# Designing a minibinder against a DUF3077 domain-containing protein

A methionine, with its long, flexible, oily side chain, sits among small and hydrophobic residues on a helical face of the target, a DUF3077 domain-containing protein. Against it lies a 66-residue minibinder with two helices. Nothing here has been made or tested in a laboratory, so all structures and binding effects are predictions.

Target: MTTPEFPRPQPYRAADDEVPEQTPALDPTAFIATLTRIGKGAAADGQPWPELHPMPGRRVALADADCALAGLRVALEMLLAAERVRQSGPHDEYVGDRVMEGLMMACLALSAQVSARMRPEE

Starting binder: GVFKGISDEKLDRFLAAFRRAGLNQVRDYIRERRRSGDPASEEEIEEARSQYESSMESFAEDLRRA

Predicted complex (target, then binder):
Amino acid sequence: MTTPEFPRPQPYRAADDEVPEQTPALDPTAFIATLTRIGKGAAADGQPWPELHPMPGRRVALADADCALAGLRVALEMLLAAERVRQSGPHDEYVGDRVMEGLMMACLALSAQVSARMRPEE
Amino acid sequence: GVFKGISDEKLDRFLAAFRRAGLNQVRDYIRERRRSGDPASEEEIEEARSQYESSMESFAEDLRRA
């Protein structure tokens, strides 16, 4: 993974004895142009969203994606809570390997549904 | 329990979202079988739906006990 596309603010760290964080050279004009397109409604990659006026079936698919994404966020909250207990919590509070795997499978299923619903029909 | 920071309402909304995702997976399975020229039988569809519902009920029970 390359460094983030966004410029960082100059760190407030004094860090005089630390090597400054290096980022790959960025084209500031291209970066700003991408952010401008996103602000005007382009997708995260700066490309136009392929549908300007969603059809009724498209609205159902996007609603399904929104629902799946909301569920995924809760699954991740539960997975995080369970993992923290597994690492350093009381033994009798660990949810067990079956529940942990179930949560991971739910995350995979929910994320796959987000992707499937957002993809335009061919 | 372990999920004390997650309200019962949040848990119920997750289970509803996961159930809906599973039903969509069954729908996608049906569509893919049809697209491949090998439509799923009514029996195959009901088996897939039944297995998902049974797994979902078991999982929900495990989460509520945690």

Each trial changes the best design so far, called the parent.

## Phe3Ser and Leu63Asn

What happens with Phe3Ser and Leu63Asn? Computed binding goes down sharply. In the parent, loop residue Phe3 covers target Met78 and Val95, and Leu63 in helix 2 meets target Leu103. The variant cannot be placed reliably, perhaps because small polar side chains leave this oily patch uncovered.

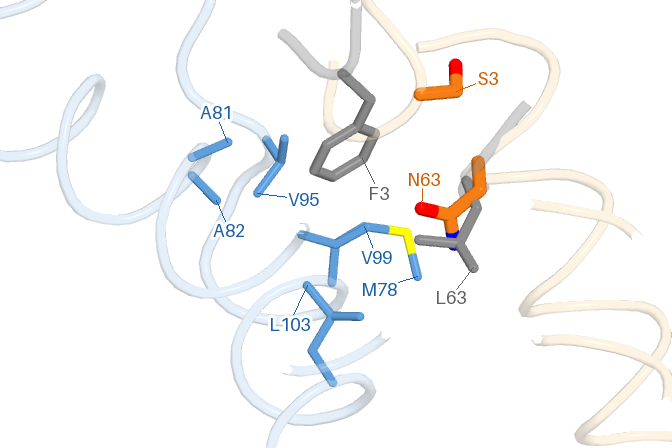
Phe3Ser and Leu63Asn on the parent's pose near target Met78, Val95 and Leu103, with old side chains gray, new ones orange and target residues blue. These views use one predicted model apiece and draw its polar contacts as dashes; the text goes by what most predictions agree on, which may be fewer bonds.

## Gln51Glu

Does Gln51Glu matter? Predicted affinity increases, and this becomes the parent. Neither side chain at this helix 2 position holds a steady contact, so the cause is unclear. The binder does shift, bringing its Val2 to target Ala81 and its Phe18 to Ala109, while its Arg31 leaves the like-charged target Arg117.

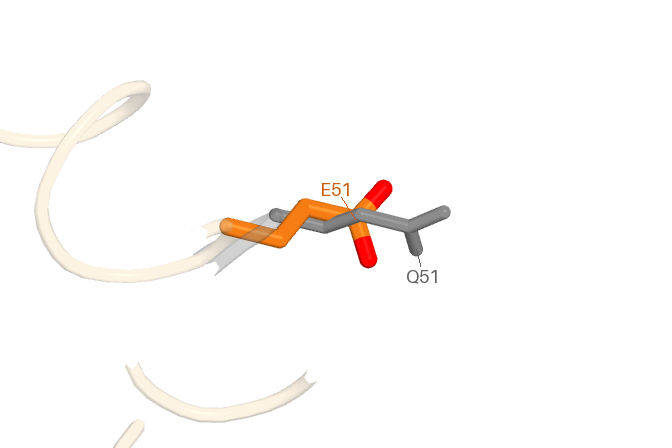
Gln51Glu, with no target residue near enough to draw.

## Phe14Trp and Ala17Asn

How do Phe14Trp and Ala17Asn fare in helix 1? They make a far poorer predicted binder. Phe14 spans target Gly71, Val74, Ala75, Met78, Leu103, Ala106 and Leu110. Tryptophan hydrogen-bonds to the Gly71 backbone but loses Leu103, Ala106 and Leu110, while Asn17 presses on target Cys67, which alanine only grazed. Either larger side chain might force the accompanying shift.

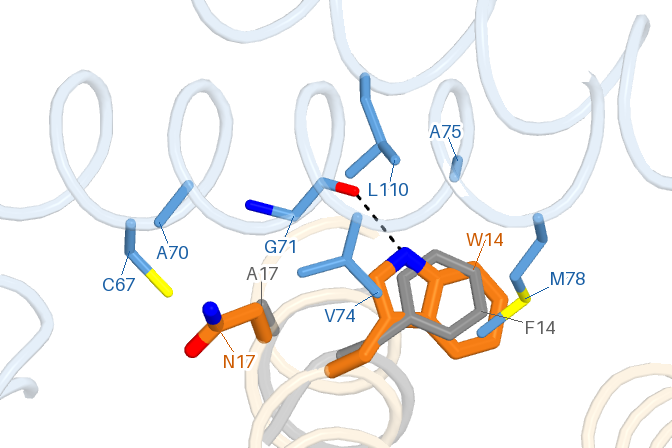
Phe14Trp and Ala17Asn near target Cys67, Gly71, Met78 and Leu110.

## Phe18Tyr and Glu61Arg

What about Phe18Tyr with Glu61Arg? Computed binding goes up, and both changes are kept. Tyr18 in helix 1 rests on target Ala106 and Ala109 just as phenylalanine did, and position 61 in helix 2 has no steady partner before or after. The contacts do not show which change helps.

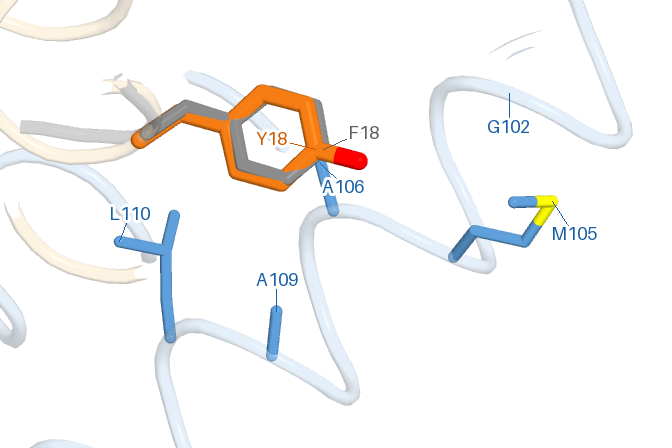
Phe18Tyr beside target Ala106 and Ala109.

## Glu32Ala

Is Glu32Ala felt? Predicted affinity stays about level, and the parent stands. Glu32 in helix 1 leans on target Phe6. Alanine gives up that contact, which apparently contributes little.

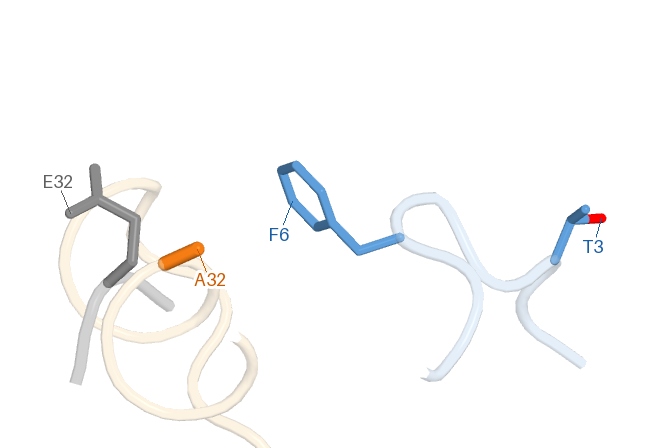
Glu32Ala near target Thr3 and Phe6.

## Phe3Gly and Tyr18Trp

Where do Phe3Gly and Tyr18Trp lead? Predicted affinity decreases. Trp18 adds target Leu110 to the alanines that tyrosine touched, but Gly3 abandons target Met78 and Val95, and binder Val2 slips off Ala81 and Val85. Loosening the opening loop is a plausible cause, though the bulkier ring may also contribute.

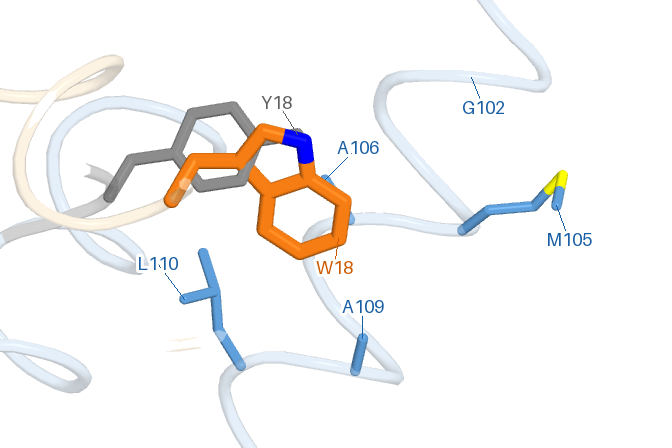
Tyr18Trp beside target Ala106, Ala109 and Leu110.

## Lys10Arg and Asn24Ser

What follows from Lys10Arg and Asn24Ser in helix 1? The result is a better predicted binder and the new parent. Arginine keeps lysine's salt bridge to target Glu77 and its contact with Val74. Ser24, like asparagine, only brushes the target. Elsewhere, binder Leu15, Arg20 and Tyr52 engage target Leu26, Ile38 and the Pro9 backbone, respectively, so the gain may come from a broader interface.

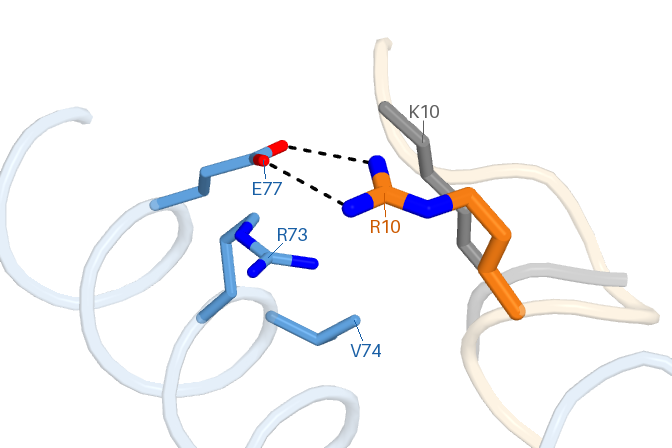
Lys10Arg near target Arg73, Val74 and Glu77.

## Glu32Ala and Ala60Ser

How does Glu32Ala do alongside Ala60Ser? Computed binding goes down. Position 32 again releases target Phe6, and serine in helix 2 loses alanine's fit against target Ala25 and Leu26. Since Glu32Ala alone made little difference in an earlier parent, suspicion falls on the polar hydroxyl beside these nonpolar residues.

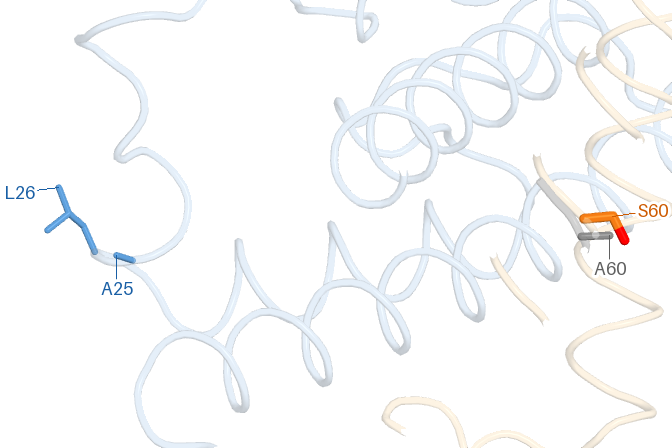
Ala60Ser beside target Ala25 and Leu26.

## Phe14Ile

Can Phe14Ile stand in for the parent's ring? Predicted affinity decreases steeply. Of the surface that phenylalanine covers across the target helices, isoleucine retains only Ala75. The binder shifts, and its Arg10 loses the salt bridge to target Glu77. A short, branched side chain seems unable to fill the space, however hydrophobic it is.

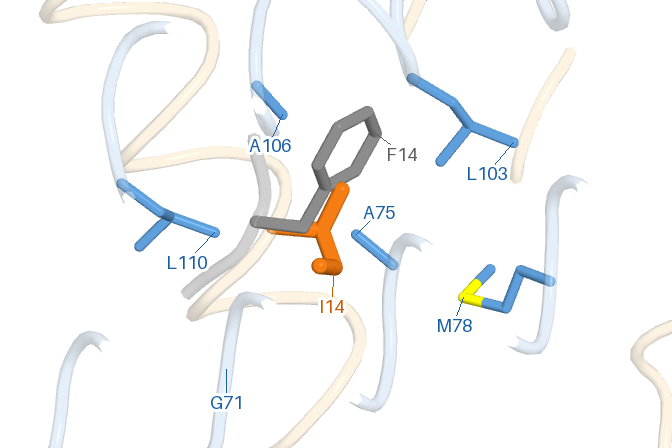
Phe14Ile among target Gly71, Ala75, Met78 and Leu110.

## Ala48Leu and Ser55Gly

What do Ala48Leu and Ser55Gly bring to helix 2? Together they give a poorer predicted binder. Ala48 skims target Arg8, while leucine finds no steady partner. Ser55 sits against target Pro11 and Tyr12, whereas glycine only grazes Pro9 and Gln10. Glycine may also make the helix less stable.

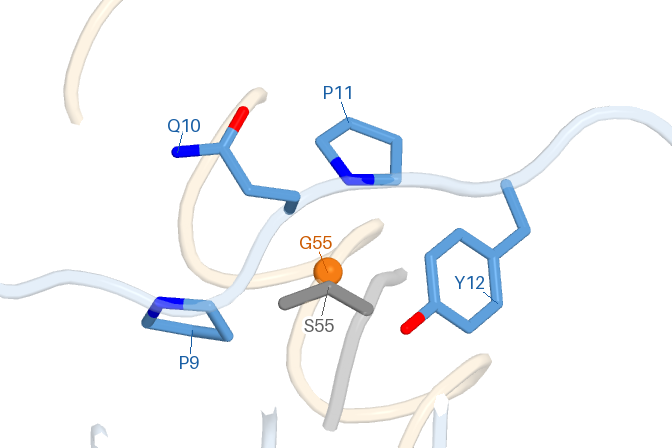
Ser55Gly beside target Pro11 and Tyr12.

## Val2Asn and Ile6Tyr

How does the opening loop take Val2Asn and Ile6Tyr? Computed binding goes down a long way. Asn2 loses valine's hold on target Ala81 and Val85. Tyr6 keeps target Val74 and hydrogen-bonds to Glu77, but gives up isoleucine's contact with Met78. The new bond probably cannot repay the lost nonpolar burial.

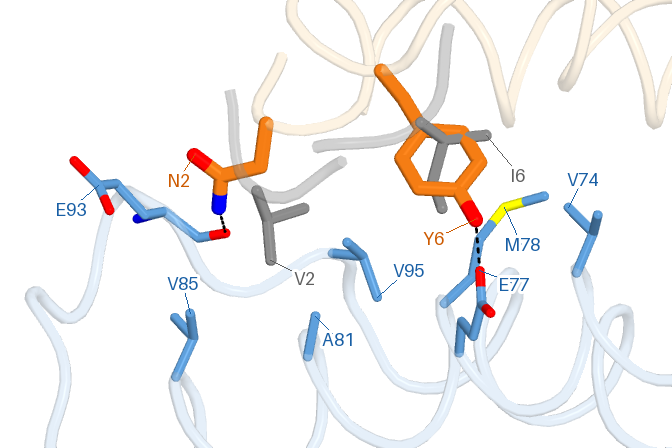
Val2Asn and Ile6Tyr near target Glu77, Met78, Ala81 and Val85.

## Leu11Tyr and Ser58Ala

What is the effect of Leu11Tyr with Ser58Ala? Predicted affinity decreases. Tyr11 in helix 1 still touches target Met78, as leucine did, but Ala58 in helix 2 loses serine's contacts with target Tyr12 and Ala14. Either that loss or crowding by the ring could be responsible.

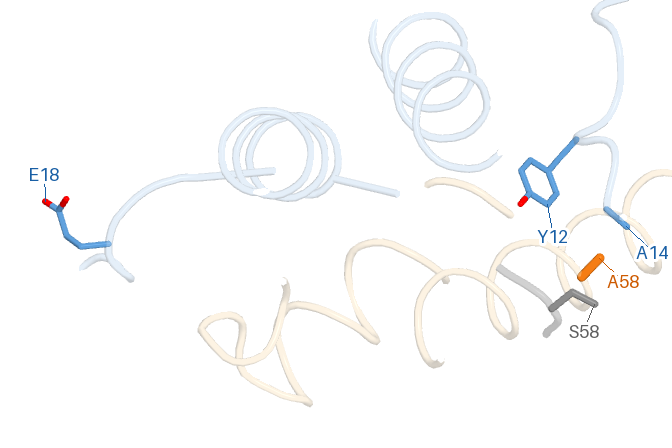
Ser58Ala near target Tyr12 and Ala14.

## Ala21Ile and Ser24Thr

What comes of Ala21Ile and Ser24Thr in helix 1? This is a much poorer predicted binder. Ile21 adds target Leu110 to alanine's partners, Ala109 and Gln113, while Thr24 loses serine's light touch on Gln113 and Arg117. The binder shifts and its Ala16 leaves target Phe31 and Thr34, suggesting that added bulk pries the helix away.

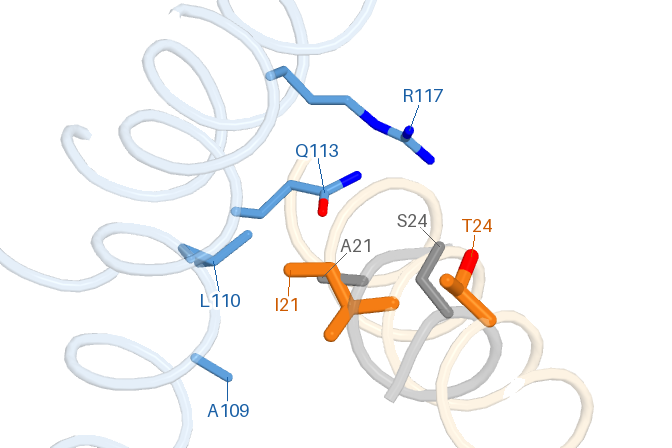
Ala21Ile and Ser24Thr near target Ala109, Leu110, Gln113 and Arg117.

## Glu57Lys and Asp62Glu

Do Glu57Lys and Asp62Glu in helix 2 make a difference? Computed binding goes down. Lys57 loses only a faint contact with target Ala25. Asp62 hydrogen-bonds to target Tyr12 and forms a salt bridge with Arg98, and glutamate keeps neither. The charge is unchanged, so side-chain length probably matters here.

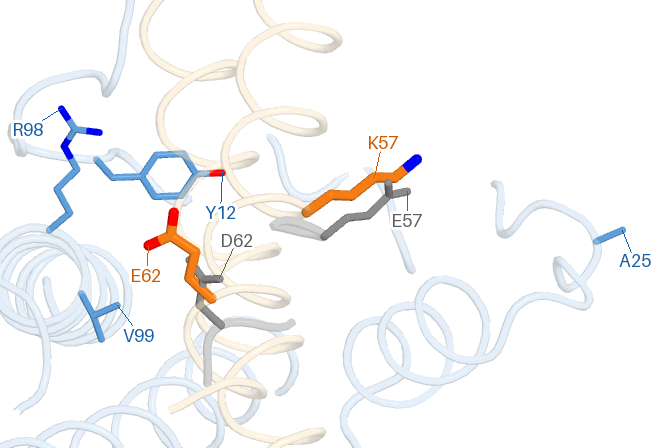
Glu57Lys and Asp62Glu near target Tyr12, Ala25 and Arg98.

## Phe14Ile and Val26Ser

What if Phe14Ile comes with Val26Ser? Predicted affinity decreases greatly. In helix 1, Ser26 meets target Phe6, where valine skimmed Pro9. Ile14 reaches target Val74, Ala75 and Met78 but misses Gly71, Ala106 and Leu110. Phe14Ile alone causes a large drop, so it likely accounts for this one.

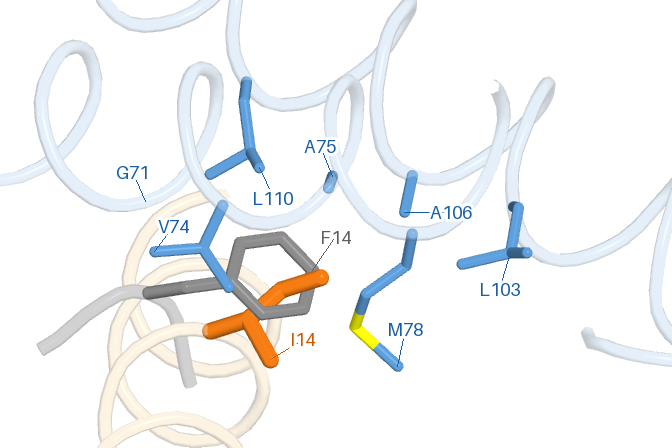
Phe14Ile near target Val74, Ala75, Met78 and Leu110.

## Ala21Val and Phe59Leu

How do Ala21Val and Phe59Leu compare with the parent? They yield a poorer predicted binder. Val21, like isoleucine, adds target Leu110 as the binder shifts and its Ala16 loses target Phe31 and Thr34. In helix 2, Leu59 keeps target Gly102 but lacks phenylalanine's reach to Tyr12 and Leu103. Both changes could contribute.

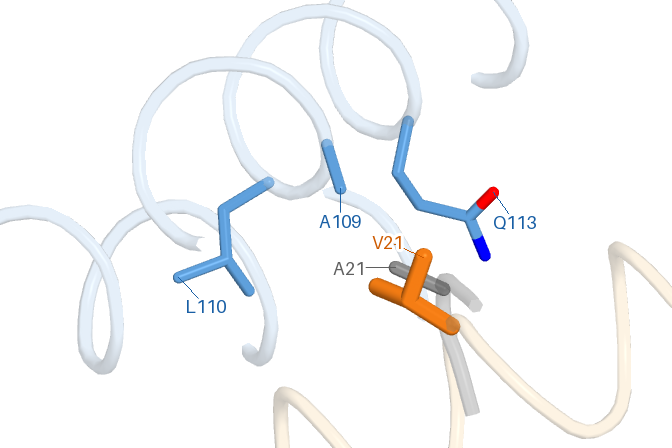
Ala21Val near target Ala109, Leu110 and Gln113.

## The final design

The best design carries Lys10Arg, Phe18Tyr, Asn24Ser, Gln51Glu and Glu61Arg, and is a far better predicted binder than the start. In its confidently modelled interface, Glu51 and Arg61 form salt bridges with target Arg8 and Glu18, respectively, though neither did when introduced.

Final binder: GVFKGISDERLDRFLAAYRRAGLSQVRDYIRERRRSGDPASEEEIEEARSEYESSMESFARDLRRA

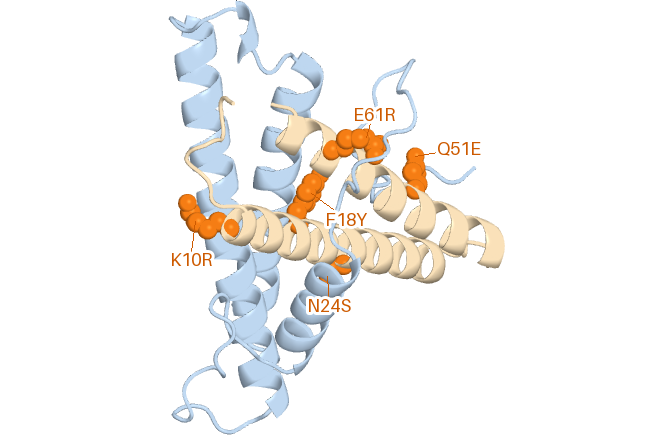
The final complex, with the target pale blue, the binder pale orange and side chains that differ from the start as orange spheres.

## What the predictions favor

The clearest preference is for phenylalanine at binder position 14, bridging the target helices from Gly71 and Met78 to Leu110. Isoleucine there is strongly disfavored, and the tryptophan variant also fares badly.

The other preferences rest mostly on paired changes and are less certain. The predictions favor hydrophobic binder residues Val2, Phe3, Ile6, Leu11, Phe59 and Leu63 over the target's Met78, Val85, Val95 and Leu103, with Tyr18 over Ala106 and Ala109. Small side chains suit the close approaches: alanine at binder positions 21 and 60, serine at 55 and 58. Among the binder's charges, Arg10 pairs with target Glu77, and the short Asp62 with Arg98.

Avoid polar or glycine replacements on the oily patch, branched bulk at position 21, and trading broad nonpolar contact for a hydrogen bond.